Nanobody mutations against a fungal SMP domain-containing protein

The target is an SMP domain-containing protein from the Hypocreomycetidae, and the sequence used may be only one domain of it. The site is a mostly helical surface that also takes in a short loop and the last residue of the chain.

Target sequence: MERDIPQKDELQARAMEGRPITQSEASTIAANESDMTGRGPIKGGTAATAQSIHDRQQHFLEKAGDIARKPIDEITKKDAAEVQSAEEHL

Starting binder, a 123-residue nanobody: QVQLQESGGGLVQAGGSLRLSCTASGRTDSIYTMGWFRQAPGKDREFVAAIIWSVGYTDNAGSVKGRFTISRDNAKNTVYLQMNSLKPEDTAVYYCAASEGYKLKKESLYSYWGQGTQVTVSS

Co-folded model of the target and the binder:
Amino acid sequence: MERDIPQKDELQARAMEGRPITQSEASTIAANESDMTGRGPIKGGTAATAQSIHDRQQHFLEKAGDIARKPIDEITKKDAAEVQSAEEHL
Amino acid sequence: QVQLQESGGGLVQAGGSLRLSCTASGRTDSIYTMGWFRQAPGKDREFVAAIIWSVGYTDNAGSVKGRFTISRDNAKNTVYLQMNSLKPEDTAVYYCAASEGYKLKKESLYSYWGQGTQVTVSS
Repeated sequence: MERDIPQKDELQARAMEGRPITQSEASTIAANESDMTGRGPIKGGTAATAQSIHDRQQHFLEKAGDIARKPIDEITKKDAAEVQSAEEHL
Repeated sequence: QVQLQESGGGLVQAGGSLRLSCTASGRTDSIYTMGWFRQAPGKDREFVAAIIWSVGYTDNAGSVKGRFTISRDNAKNTVYLQMNSLKPEDTAVYYCAASEGYKLKKESLYSYWGQGTQVTVSS
């Protein structure tokens, strides 16, 4: 790999494992694609995939953290459904 | 690498309680989820409980919900499993495990495993 930028299949494997993809990594991939194309990042390409994974992971952590800070008797069915939905979209 | 050390297993009567501990050492900065799995004789290993290290979010298998509580002590790189209202069917080897991701229940995504601690619940 040139510049140690992950390939799309490595990113997909990370997503399946739930491993973090950082905003910095997503931005670096987008810059590399723009350099390679001479335009912007590829629609539906590696940069778009990395950004999507990062955004979904952050959404899950936000919902998980919201529930983790609640007393157990204040956790609603809606709360549980939201975090489970976010986890399933990882 | 990461090493996991369990403690706290033993023999207890039905209705009793035990607290398992698991301390992580080594390159723990790559660990995002810690959890407990168990394996009874003749059965597949199954998920018990897990916690996301950064936010403290927990999830439990349905069979132990309300009876087992997973918790953490970040200063000691340690997770605990408080096991209350123990039943003979809870008898198993309990394994501490650690994952480099946020997926809590899928055993195959846990990269690091302890050696296990025996819990025996008598009638």

Residues are numbered sequentially along each chain, without an antibody numbering scheme. All structures and changes in binding described here came from a structure prediction model, and none were measured.

At the start, the binder's CDR2 lay along the target's helices, with I52 against target F60, V55 against A64 and G65, and Y57 against A64, I67 and V83. In CDR3, Y102 formed a backbone-to-backbone hydrogen bond with target G18 and rested among P20, Q57, F60 and L61. Binder K103 met target G18 and L90, binder L109 met E17, and Y32 in CDR1 met P20. Each design mutated the binder that was the running best at the time and was compared with it.

The first design carried K103M, replacing the lysine that lay against target G18 and L90. Computed binding was about the same. The methionine only grazed target M16, E17, G18 and L90, which suggests that the lysine's positive charge was contributing little.

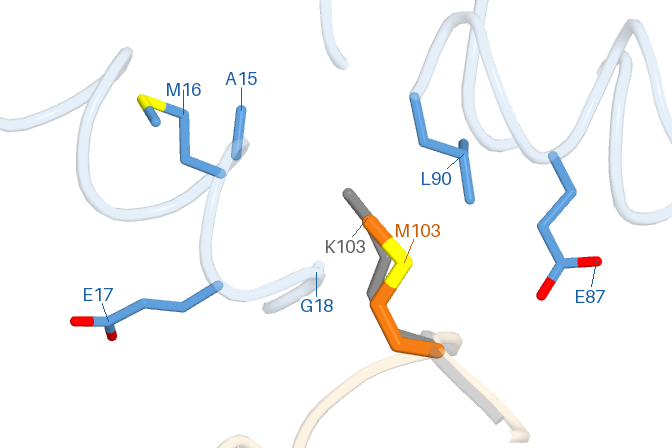
K103M near target M16, E17, G18 and L90, with the old side chain in gray, the new one in orange and target residues in blue. Each close-up shows one of several predicted models, with close polar atoms joined by dashes; the text counts only contacts that most of the models share.

K103R put arginine in place of the same lysine. Predicted binding again held level. The arginine kept the contact with target G18 and hydrogen-bonded to the backbone of M16, E87 and L90. Such bonds replace ones that both partners could make with water, which may be why they brought no net gain.

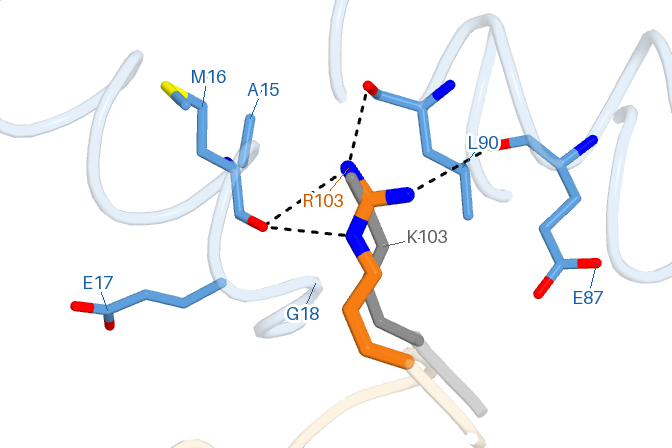
K103R with target M16, G18, E87 and L90.

K103W exchanged that lysine for tryptophan, and computed binding went down. The indole lay against target M16, E17 and G18 and the residue hydrogen-bonded to the M16 backbone, but the contact with L90 was gone. The large double ring may have been unable to sit against both the G18 loop and the end of the target chain.

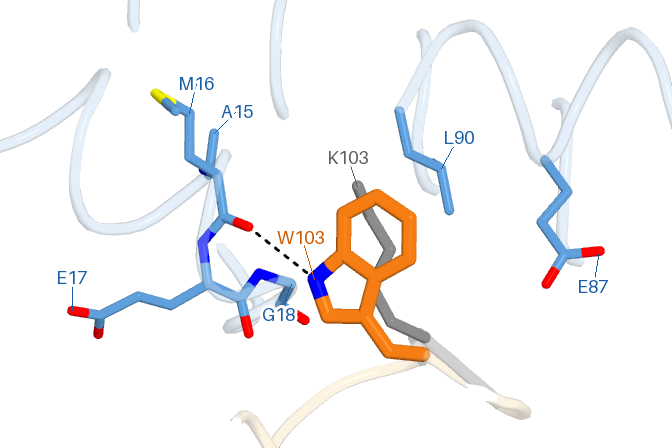
K103W with target M16, E17, G18 and L90.

The next design paired Y57W with E100A. The tyrosine had covered target A64, I67 and V83, while the glutamate had only brushed R19 and P20. Predicted binding was weaker. W57 met the same residues as the tyrosine, and A100 made only glancing contact with target G18, R19 and P20. Binder K103 picked up target E17, but binder V55 lost A64. The larger ring may have nudged CDR2, although this design could not separate the two mutations.

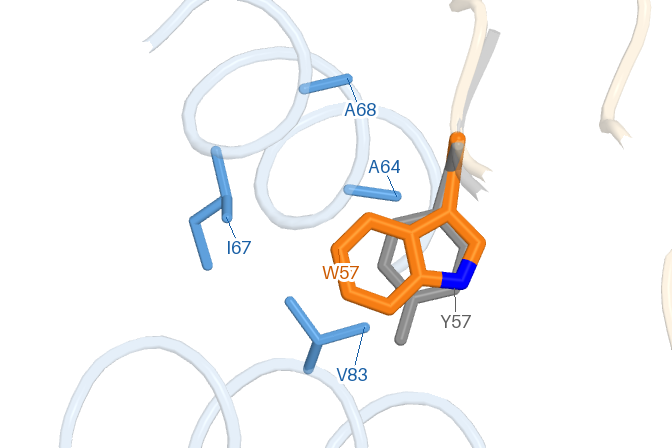
Y57W with target A64, I67, A68 and V83.

Y57Q replaced the ring over target A64, I67 and V83 with a flexible amide. Computed binding fell sharply, and the model could no longer place the binder with confidence. There were no reliable contacts to read, but a polar glutamine would be expected to cover this hydrophobic patch poorly.

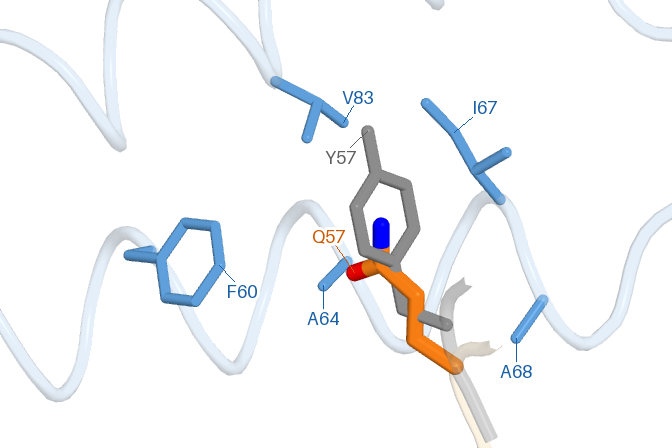
Y57Q with target F60, A64, I67 and V83.

I52A was combined with K103R, changing the isoleucine against target F60 and the lysine against G18 and L90. The pair weakened predicted binding. A52 made no consistent contact with the target, while R103 hydrogen-bonded to the backbone of E87 and L90. Since K103R alone had been neutral, the likely cause was the alanine, which was too short to reach F60.

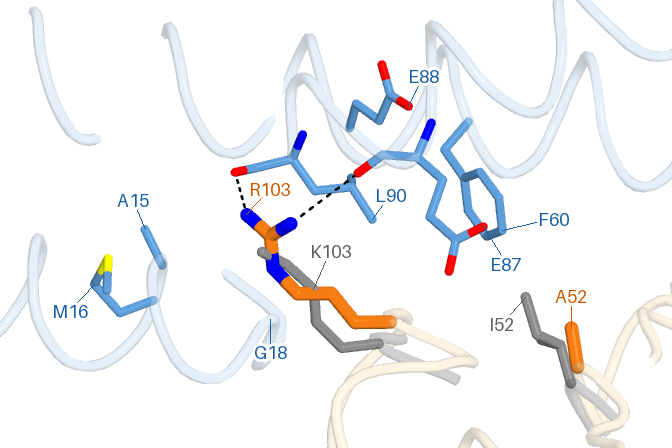
I52A and K103R with target G18, F60, E87 and L90.

G56I added a branched side chain at a CDR2 glycine that had lightly touched target A68. Computed binding went down, and the position of the binder became uncertain. The isoleucine may have crowded the helix, or the loop may have needed a backbone shape that glycine adopts more easily.

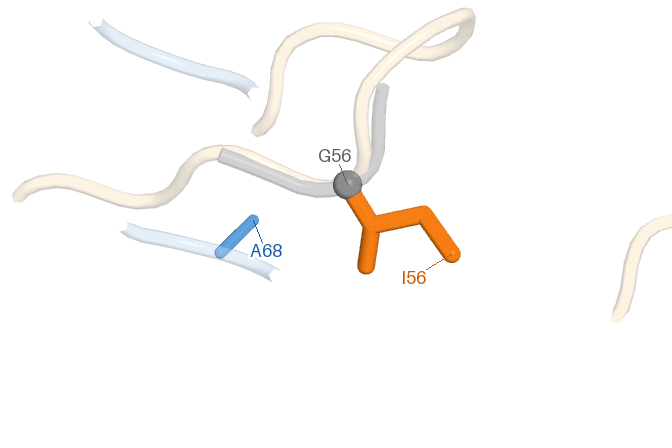
G56I beside target A68.

Y32D and Y57W were made together, replacing the tyrosine against target P20 and the one over A64, I67 and V83. Predicted binding came out weaker. D32 had no lasting contact with the target, and W57 kept the tyrosine's partners. Elsewhere binder I52 gained L61, E100 gained P20, and K103 hydrogen-bonded to the M16 backbone, while V55 lost A64 and Y102 lost P20 and Q57. An aspartate is a poor match for a proline ring, but either mutation could have been responsible.

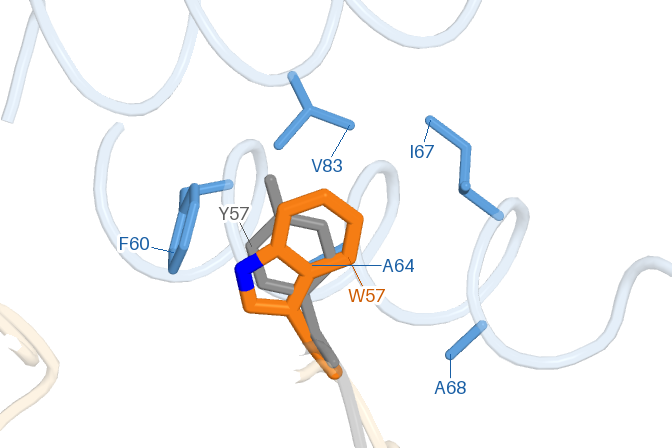
Y57W with target F60, A64, I67 and V83.

E100R reversed the charge of the CDR3 glutamate that skimmed target R19 and P20. Computed binding went up, and this design became the running best. The new arginine sat close to target R19, a pairing of like charges that would normally be unfavorable, and binder K103 gained a hydrogen bond to the M16 backbone. Arginines can stack against each other, but the contacts did not clearly explain the gain.

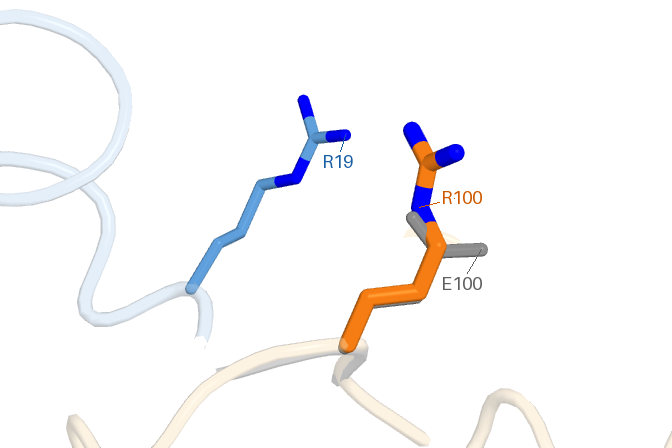
E100R beside target R19.

With R100 in place, Y57W was tested alone at the tyrosine covering target A64, I67 and V83. Predicted binding was weaker. The tryptophan touched the same residues and reached no new ones, so its extra bulk apparently fitted the patch less well. This suggests that it also contributed to the losses in both earlier designs that contained it.

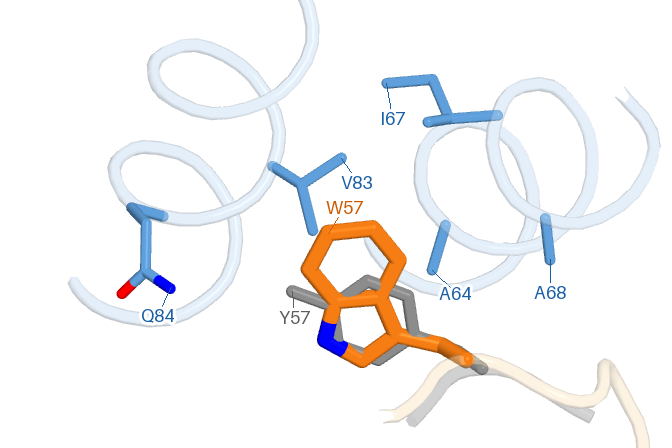
Y57W with target A64, I67, V83 and Q84.

I52F put an aromatic ring in place of the isoleucine against target F60. Computed binding dropped steeply, and the model did not settle on a trustworthy arrangement of the two proteins. Taken with the alanine result, this pointed to a space of limited size, which isoleucine filled and phenylalanine probably overfilled.

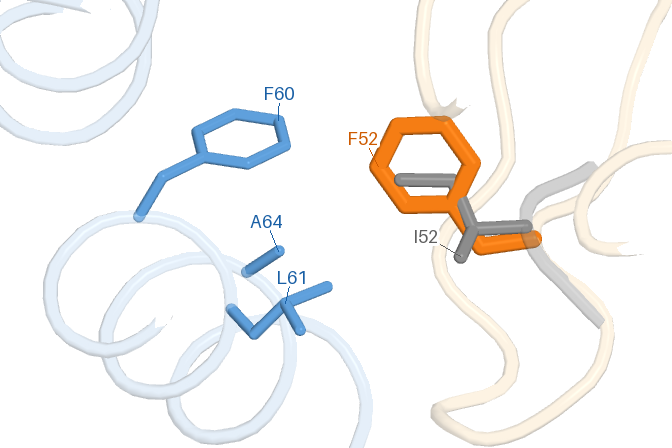
I52F with target F60, L61 and A64.

Y102M changed the tyrosine that lay among target P20, Q57, F60 and L61 and bonded through its backbone to G18. Predicted binding was stronger, so the running best now carried E100R and Y102M. The methionine kept the backbone bond and all of those neighbors, and it also pressed against G18 and L90. Binder Y32 gained target L61 and K103 gained M16, although V55 lost A64. A flexible hydrophobic chain probably followed the shape of this pocket better than a rigid ring.

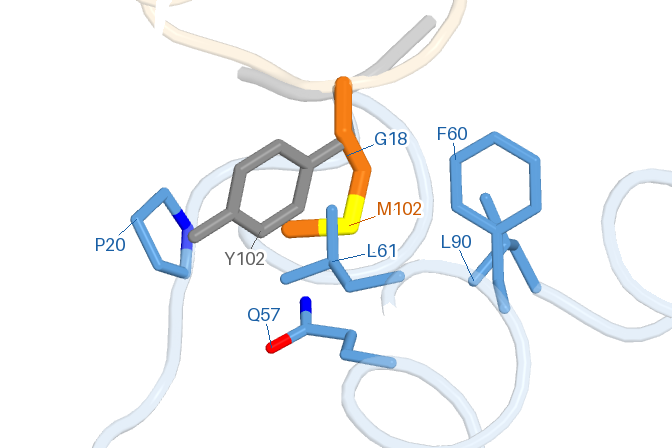
Y102M among target G18, P20, Q57, F60, L61 and L90.

Y57V came with L109H, replacing the tyrosine over target A64, I67 and V83 and the leucine against E17. Computed binding went down by a large margin. V57 reached only A64, and H109 just grazed M16. Binder L104 gained a backbone hydrogen bond to target E87, and binder D59 no longer sat near that like-charged glutamate, but Y32 lost L61 and V55 lost G65. Uncovering I67 and V83 was a plausible cause, though the loss of the E17 contact may have mattered too.

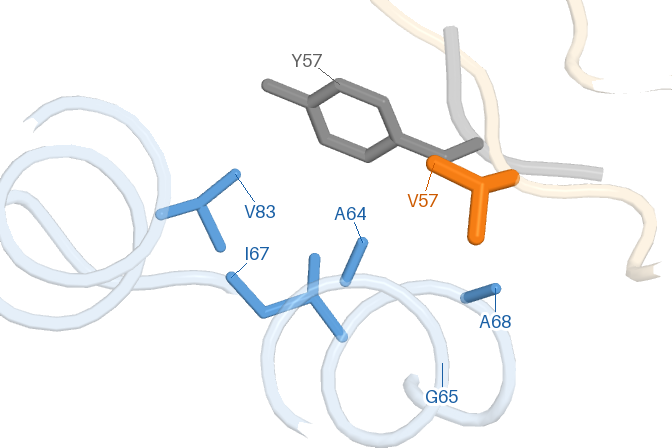
Y57V with target A64, I67 and V83.

E107L altered a CDR3 glutamate that had no regular contact with the target. Predicted binding was essentially unchanged, and the mutation was not kept. The leucine also stayed clear of the target, so its hydrophobic surface had nothing there to cover.

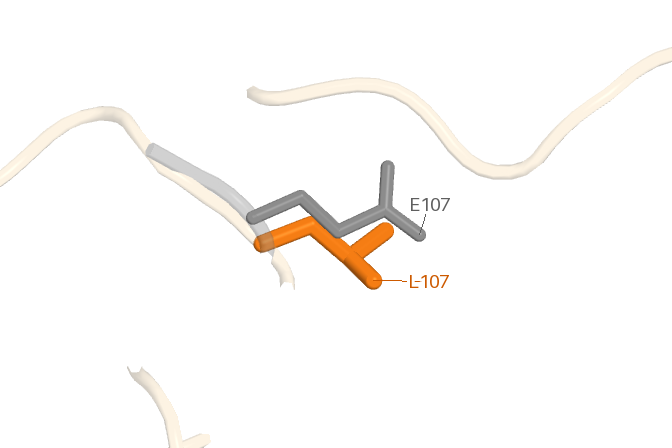
E107L, with no target residue close enough to be drawn.

G101N gave a side chain to the glycine that passed lightly over target E17, G18 and R19. Computed binding was much weaker. The asparagine pressed against those residues and hydrogen-bonded to the R19 backbone, and binder D59 moved away from target E87. These changes looked favorable and did not account for the loss. One possibility is that a side chain here strained CDR3 right beside the backbone bond between binder M102 and target G18.

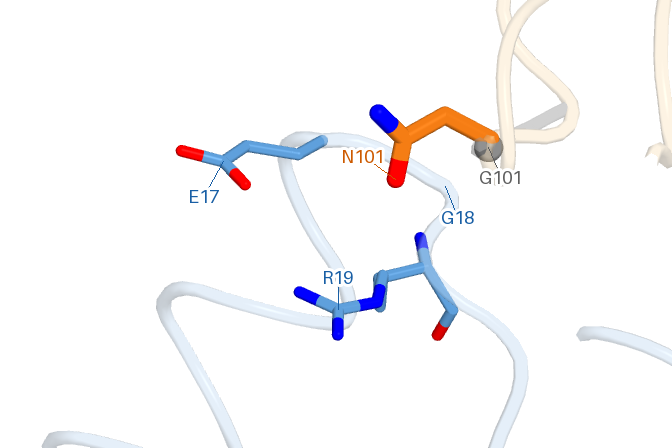
G101N with target E17, G18 and R19.

Y32V was paired with K103F. The tyrosine had touched target P20 and L61, and the lysine had lain against M16, G18 and L90 with a hydrogen bond to the M16 backbone. Predicted binding was stronger, and both mutations entered the running best. V32 kept only P20, while F103 gave up the hydrogen bond and spread across target M16, E17, G18, E87 and L90. Binder D59 also left the vicinity of E87. Unlike the earlier tryptophan, the phenyl ring reached both the G18 loop and L90, which may have helped, but neither mutation was tested alone.

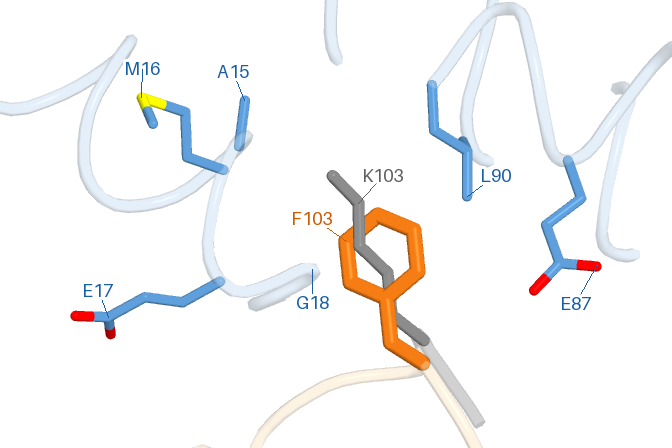
K103F with target M16, E17, G18, E87 and L90.

The best design overall carried Y32V, E100R, Y102M and K103F. Its predicted binding was far stronger than that of the starting nanobody, and its interface was modelled with confidence.

Final sequence: QVQLQESGGGLVQAGGSLRLSCTASGRTDSIVTMGWFRQAPGKDREFVAAIIWSVGYTDNAGSVKGRFTISRDNAKNTVYLQMNSLKPEDTAVYYCAASRGMFLKKESLYSYWGQGTQVTVSS

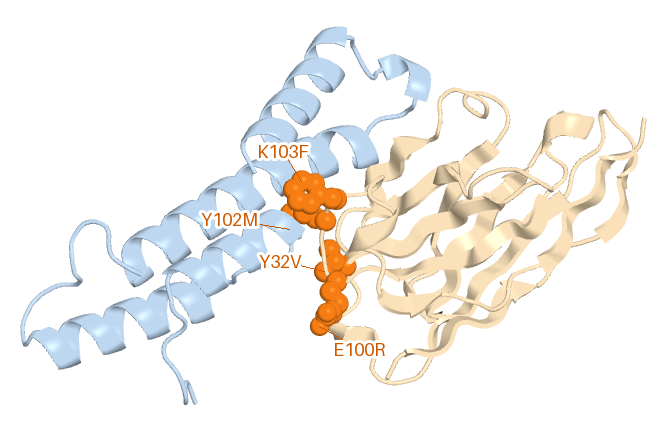
The whole final complex, with the target in pale blue, the binder in pale orange and the side chains that differ from the start as orange spheres.

For this target, the predictions favored closely fitted hydrophobic side chains in two areas. On the helices, they favored tyrosine at binder position 57 over target A64, I67 and V83, and isoleucine at 52 against F60 and L61. At the G18 loop, they favored methionine at binder position 102, with its backbone bonded to G18 and its side chain among P20, Q57, F60, L61 and L90. Arginine was preferred to glutamate at 100 despite the nearby target R19. Phenylalanine at 103, spanning target M16 to G18 and L90, and valine at 32, against P20, were supported only as a pair. The predictions argued against larger, smaller or polar replacements at 57, resizing I52, tryptophan at 103, and giving side chains to the binder's glycines at 56 and 101. Extra hydrogen bonds to the target backbone were not by themselves a sign of stronger computed binding.